# Binder design against calmodulin-like protein 3

Target, calmodulin-like protein 3: MADTLTEEQVAEFQEAFSLFDKDGDGSITTKELGTVMRSLGQNPTESELQDMINEVDADGNGNIDFPEFLAMMAKKMKEADSDDEIREAFKVFDKDGNGFISAAELRHVMTNLGEKLTDEEVDEMIREADIDGDGQINYEEFVTMMAGGGPGGK

Starting binder: SLELALLFAILYYRIAMRRLRRVEREIDREEERGADPEEIRRKYARLRWHKLYYSVIAVRFLMDLLREIGATRREMRRMRRRLIRAMERIR

Predicted structure:
């Protein structure tokens, strides 16, 4: 069930999966998976790689089933676009639960996530989200805007 | 497994960032063509909000997967740190 993805998203997932499946036979070996994991900065053991393959092997034949992989990713991407998920994510920003996000709270979350923006860039983010100019972010309106725009949307 | 959950979260973030980089290049081209500087500034600010949002979502995705497989709190913290480092490389 991949009909909730755009054609571009399907192509991106297919390209990623094809790098794993260099033989084109629909199977992914521990060697291929290991190569991809290392390119992502990870260093799994052979046993861990085998466990990964066994977990996604729907047929018991040592293959990762691309339709199931695509369905799982499509489901997660659809959930990420939901209003509920956007609101849950931004509750991390609003530590005191008052419905507003301060600049200090925004900077704290950025630090926790390894985002490295200048003070000027952060100030610009706040100005764009701060509809009434009070220096705090009404995240409810921002959450609505984020849900309507989608990934990469203006 | 812990490693599979990490792989899925990393791939999710990578795909999201690839999309946002295309948007960034479009804004860069508009700026080169002399678009209104205030409009350009607003577009970059919105792009930064989306980049931050997808970092948050990737972490939440990982945490949800780890909870489903019964990961301990210590395992979850370790895997979170690994995801953040991977996201820093992708940015």
């Amino acid at each position: 069930m991949a009909d909730t993805l755009t054609e571009e998203q399907v192509a991106e997932f297919q390209e990623a999966f094809s790098l794993f499946d260099k033989d084109g036979d629909g199977s992914i070996t521990t060697k291929e998976l290991g190569t991809v994991m290392r390119s992502l900065g990870q260093n799994p053991t052979e046993s861990e790689l085998q466990d990964m393959i066994n977990e996604v092997d729907a047929d018991g034949n040592g293959n990762i089933d691309f339709p199931e992989f695509l369905a799982m990713m499509a489901k997660k991407m659809k959930e990420a676009d939901s209003d509920d998920e956007i609101r849950e994510a931004f509750k991390v920003f609003d530590k005191d639960g008052n419905g507003f996000i301060s600049a200090a709270e925004l900077r704290h979350v950025m630090t926790n996530l390894g985002e490295k923006l200048t003070d000027e860039e952060v100030d610009e983010m706040i100005r764009e989200a701060d509809i009434d100019g009070d220096g705090q972010i009404n995240y409810e309106e921002f959450v609505t805007m984020m849900a309507g725009g989608g990934p990469g949307g203006k | 497994s812990l490693e599979l959950a990490l792989l899925f979260a990393i791939l999710y973030y990578r795909i999201a960032m690839r999309r946002l980089r295309r948007v960034e290049r479009e804004i860069d081209r508009e700026e080169e063509r002399g678009a209104d500087p205030e409009e350009i500034r607003r577009k970059y600010a919105r792009l930064r909000w989306h980049k931050l949002y997808y970092s948050v979502i990737a972490v939440r995705f990982l945490m949800d997967l780890l909870r489903e497989i019964g990961a301990t709190r210590r395992e979850m913290r370790r895997m979170r740190r690994r995801l953040i480092r991977a996201m820093e490389r992708i940015r």

None of these binders was made or tested, and all structures and binding effects are predictions.

## Step 1: positions 26 and 61

With alanine in place of Glu26 and tryptophan in place of Phe61, the binder was predicted to bind better, and it became the template. In helix 2, Phe61 had rested against the target's Lys76; the larger indole also reached Met72 and Met73. Position 26 made no lasting contact, so the added nonpolar packing was the likelier cause.

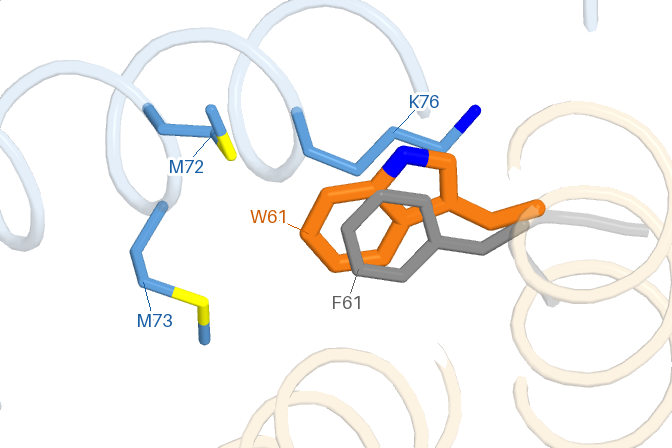
Tryptophan in place of Phe61 beside target Met72, Met73 and Lys76, with the old side chain gray, the new one orange and target residues blue. Dashes in these pictures mark polar contacts in a single prediction; only those that persist from model to model count as bonds in the text.

## Step 2: positions 12, 14 and 18

Helix 1 received phenylalanine in place of Tyr12, glutamine in place of Arg14 and alanine in place of Arg18. Computed binding went up, and all three were kept. Phe12 retained the target's Lys76 and Met77 and added Ala80, suggesting that this site needed no hydroxyl. Position 14 remained peripheral, and losing Arg18's salt bridge to target Glu15 proved affordable.

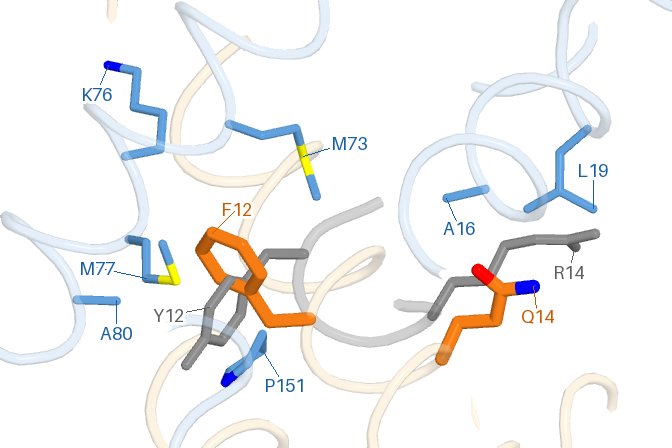
Phenylalanine in place of Tyr12 and glutamine in place of Arg14, with target Ala16, Leu19, Lys76, Met77 and Ala80.

## Step 3: positions 1 and 86

Methionine in place of Ser1, with leucine in place of Ala86, was expected to reduce affinity, so the template stayed. The N-terminal serine's hydrogen bonds to target Glu55 gave way to simple packing. That loss may have outweighed Leu86's closer contact with target Leu40.

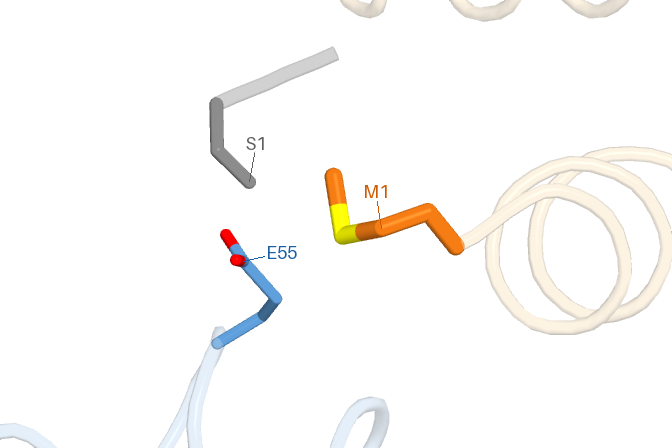
Methionine in place of Ser1, near target Glu55.

## Step 4: positions 4, 7 and 60

Computed binding fell sharply with glutamate in place of Leu4, glycine in place of Leu7 and tyrosine in place of Arg60, and none was kept. The helix 1 leucines had together covered the target's Leu33, Met52, Glu55 and Val56; neither replacement held a contact. Tyr60 also gave up a salt bridge to target Glu85. Stripping nonpolar side chains from a hydrophobic patch was probably the larger cost.

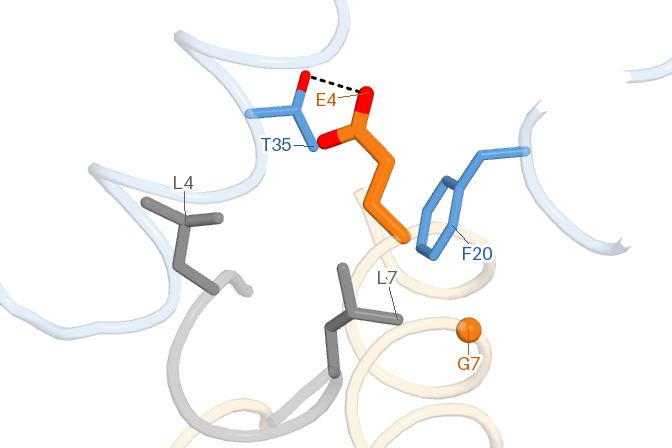
Glutamate in place of Leu4 and glycine in place of Leu7, with target Phe20 and Thr35.

## Step 5: positions 52 and 69

A variant with alanine in place of Leu52 and arginine in place of Ile69, both in helix 2, was predicted to bind better and became the template. Alanine still touched the target's Phe93 and Met110, while Arg69 formed a salt bridge to target Glu55 where isoleucine had been idle. Either reduced crowding or the new charge pair could have helped.

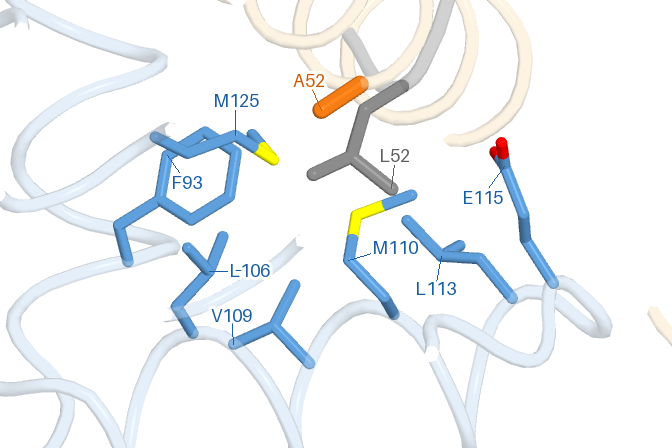
Alanine in place of Leu52, with target Phe93, Met110 and their neighbors.

## Step 6: positions 15, 19 and 57

Leucine in place of Ile15, proline in place of Arg19 and valine in place of Ile57 were together expected to enhance affinity and were carried forward. Leu15 kept the target's Phe13 and Met73, exchanged its other partners for Leu5 and Gln9, and hydrogen-bonded to Gln9 through its backbone. Pro19 also met Gln9, giving up salt bridges to target Glu12 and Asp81, while binder Arg21 took over Glu12. Val57 only grazed the target. Proline usually strains a helix, but helix 1 may have settled more favorably here.

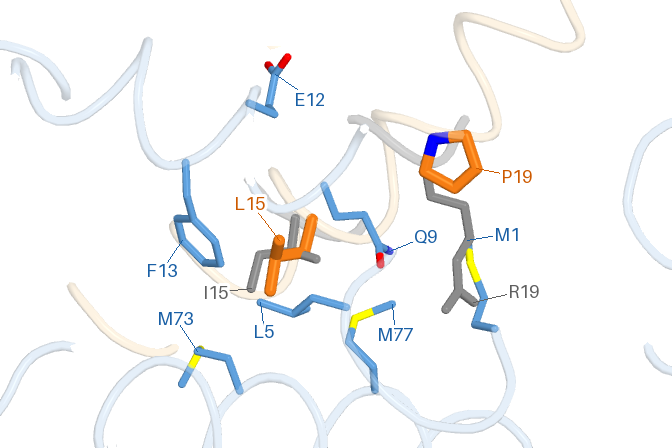
Leucine in place of Ile15 and proline in place of Arg19, with target Leu5, Gln9, Glu12, Phe13 and Met73.

## Step 7: positions 14 and 69

With valine in place of Gln14 and asparagine in place of Arg69, computed binding went down, and the template stood. Position 14 shifted from target Glu12 to Ala16. The short, neutral Asn69 lost the salt bridge to target Glu55, consistent with that pair having helped in step 5.

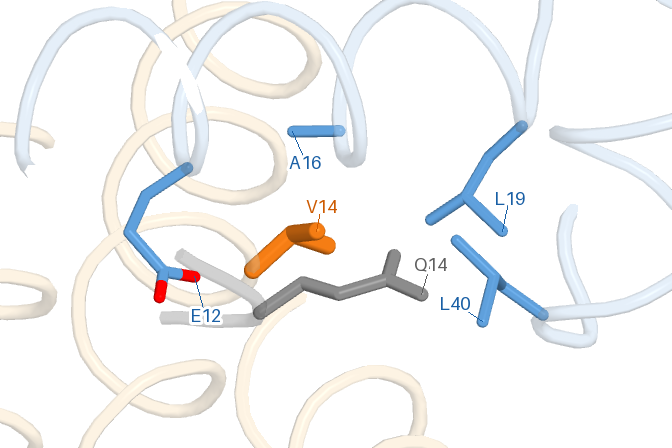
Valine in place of Gln14, with target Glu12, Ala16, Leu19 and Leu40.

## Step 8: positions 18 and 52

The binder carrying threonine in place of Ala18 and phenylalanine in place of Ala52 was predicted to bind worse and was set aside. Phe52 reached further, adding the target's Leu106, Val109, Leu113 and Met125, but binder positions 15 and 18 both lost target Gln9. The extra packing either came with strain or failed to offset the loosening along helix 1.

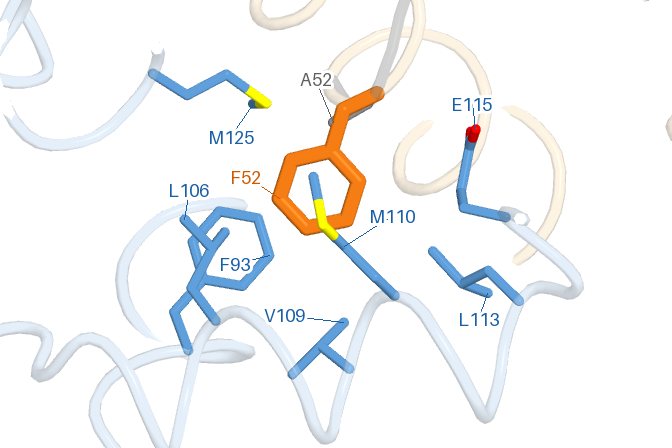
Phenylalanine in place of Ala52, among target Phe93, Leu106, Val109, Met110, Leu113 and Met125.

## Step 9: positions 6 and 16

Isoleucine in place of Leu6 and methionine in place of Ala16 left computed binding about level, and the template was retained. Ile6 merely brushed target Gln42, on which leucine had rested. Met16, despite its length, found only alanine's existing partner, target Met77.

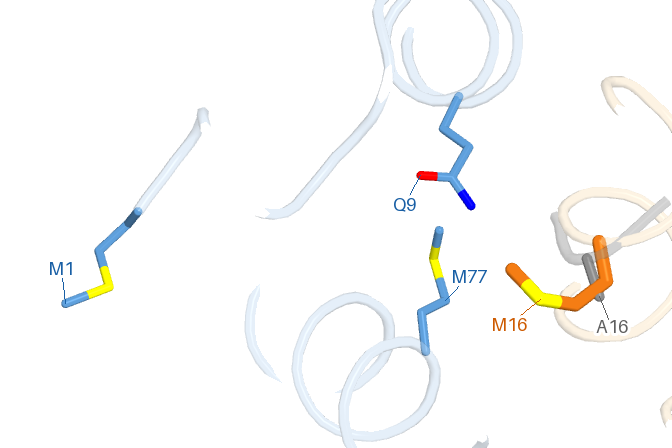
Methionine in place of Ala16, with target Met1, Gln9 and Met77.

## Step 10: positions 80 and 91

Little difference in affinity was expected from histidine in place of Arg80 and asparagine in place of Arg91, and neither was adopted. Arg80, in helix 3, had hardly reached the target. At the C-terminus, Asn91 traded a salt bridge with target Glu115 for a hydrogen bond, apparently an adequate substitute.

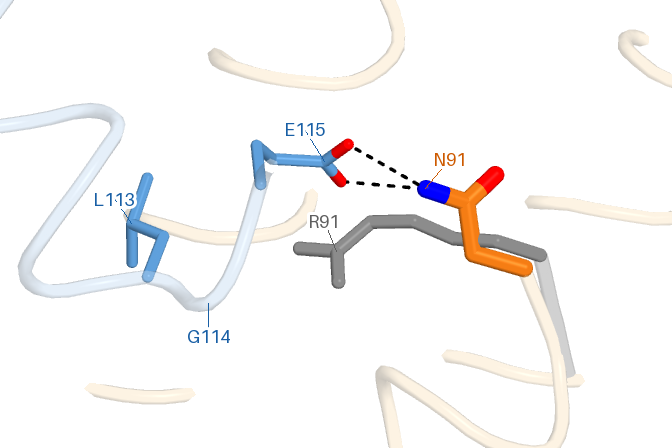
Asparagine in place of Arg91, with target Leu113, Gly114 and Glu115.

## Step 11: positions 4 and 60

Given methionine in place of Leu4 and glutamate in place of Arg60, the binder was predicted to bind about as well, and the template stayed. Met4 preserved leucine's contacts and added target Phe69. Glu60 lost salt bridges to target Glu85 and Glu88. Unless Met4 compensated, those bridges mattered little, which pointed again to the leucines in step 4.

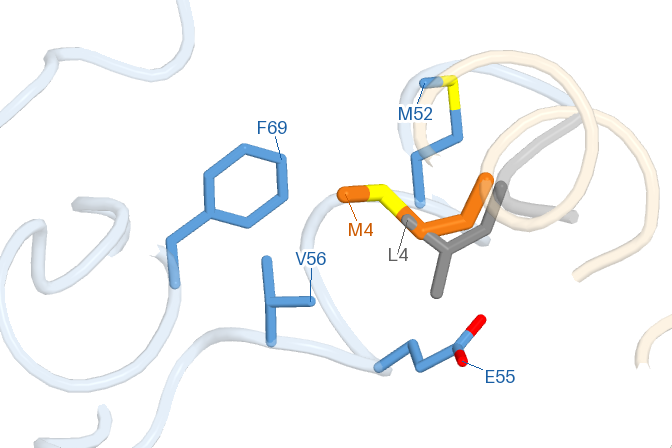
Methionine in place of Leu4, with target Met52, Glu55, Val56 and Phe69.

## Step 12: positions 12, 52 and 53

Leucine in place of Phe12, leucine in place of Ala52 and arginine in place of Tyr53 lowered computed binding and were dropped. Leu12 no longer reached target Ala80, while Leu52 added target Glu115. Arg53 paired with target Asp81 but lost Ala89 and the hydrogen bond to Ile86's backbone. The aromatic rings may have fitted better, though no single change was isolated.

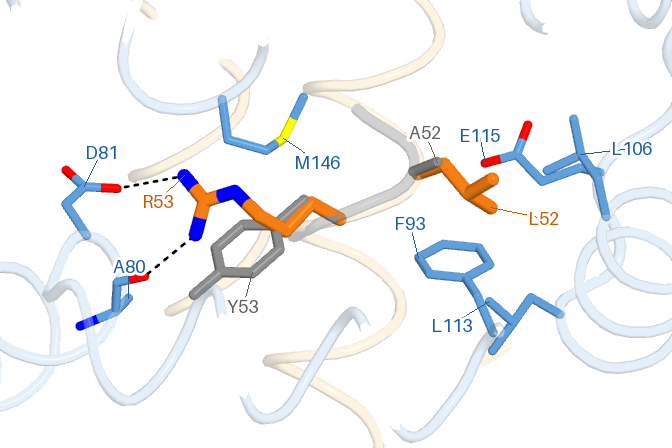
Arginine in place of Tyr53 and leucine in place of Ala52, with target Ala80, Asp81, Phe93, Glu115 and Met146.

## Step 13: positions 53, 60 and 82

Proline in place of both Tyr53 and Arg60, with asparagine in place of Arg82, was expected to reduce affinity severely and was not kept. The binder could not be placed reliably, leaving its new contacts unknown. Tyr53 had packed against the target's Ile86, Ala89 and Met146, and Arg82 had hydrogen-bonded to Gln42. Lacking backbone amide hydrogens, the prolines plausibly disrupted helix 2.

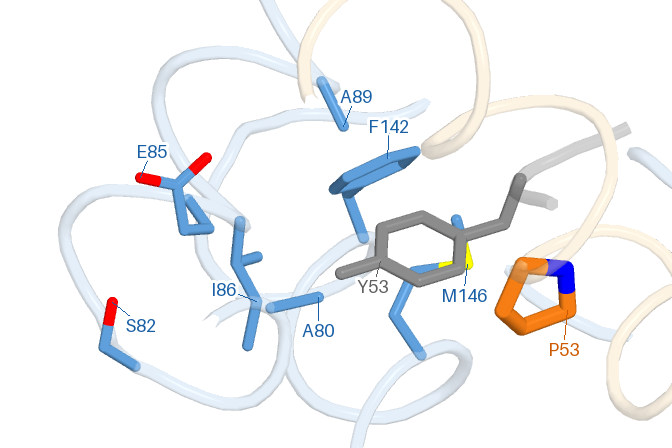
Proline in place of Tyr53, with target Ala80, Ile86, Ala89 and Met146.

## Step 14: positions 25 and 46

Computed binding scarcely moved with lysine in place of Arg25 and tyrosine in place of Arg46, so the template remained. Salt bridges to target Glu8 and Glu128, respectively, disappeared, while Tyr46 kept contact with target Met145. These charge pairs seemed dispensable, perhaps because water competes for them.

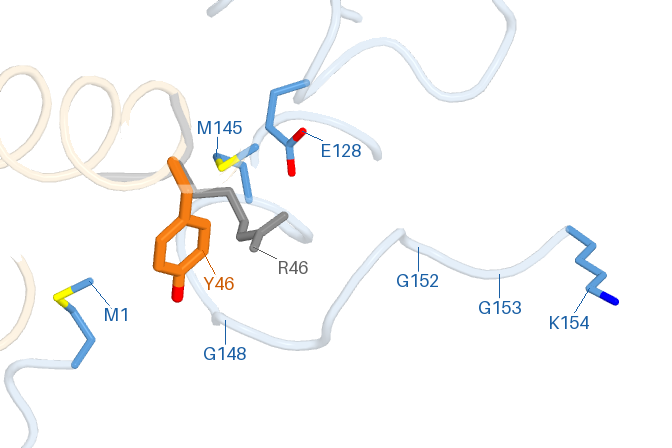
Tyrosine in place of Arg46, with target Glu128, Met145 and Lys154.

## Step 15: positions 49, 80 and 91

With lysine in place of Trp49, asparagine in place of Arg80 and alanine in place of Arg91, the binder was predicted to bind far worse and was discarded. No dependable arrangement of the complex emerged. Trp49 had filled a target pocket lined by Phe93, Leu106, Met125, Ile137, Phe142, Met145 and Met146, and hydrogen-bonded to Met125's backbone. Since both arginines had been replaceable in step 10, a charge in this nonpolar pocket was the likeliest cause.

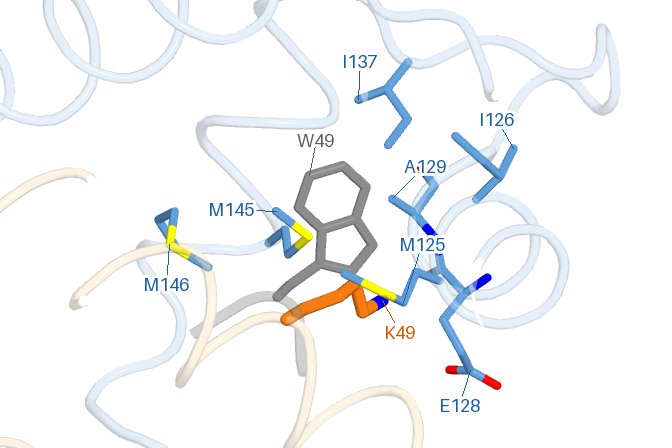
Lysine in place of Trp49, with target Met125, Ala129, Ile137, Met145 and Met146.

## The resulting design

The best design was the template from step 6, combining the changes of steps 1, 2, 5 and 6. It was predicted to bind far better than the starting binder, with a confidently modelled interface.

Its sequence: SLELALLFAILFYQLAMAPLRRVERAIDREEERGADPEEIRRKYARLRWHKAYYSVVAVRWLMDLLRERGATRREMRRMRRRLIRAMERIR

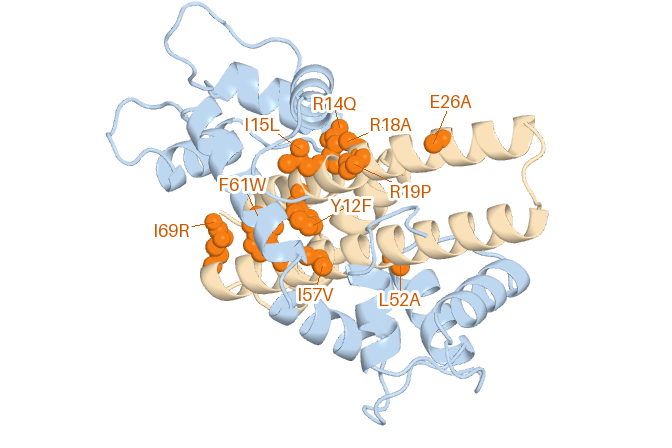
The final complex, with the target pale blue, the binder pale orange and side chains that differ from the start as orange spheres.

## What the target wants

The predictions favored nonpolar anchors on two binder helices. Helix 1 wanted leucine or methionine at position 4 and leucine at 7, against the target's Met52 region, with Phe12 and Leu15 near target Met77 and Phe13. Helix 2 wanted Trp49 in the deep hydrophobic pocket, Tyr53 for packing and backbone hydrogen bonds, a small residue at 52, and Trp61 against target Met73 and Lys76. Among polar contacts, those from Ser1 and Arg69 to target Glu55 looked most useful, while the arginines at 25, 46, 60 and 91 appeared replaceable.

The predictions disfavored charge or glycine at the nonpolar anchors, bulk at 52, and prolines within helix 2, although Pro19 was accommodated in helix 1. Because changes always came in groups, each single-position preference remained an inference.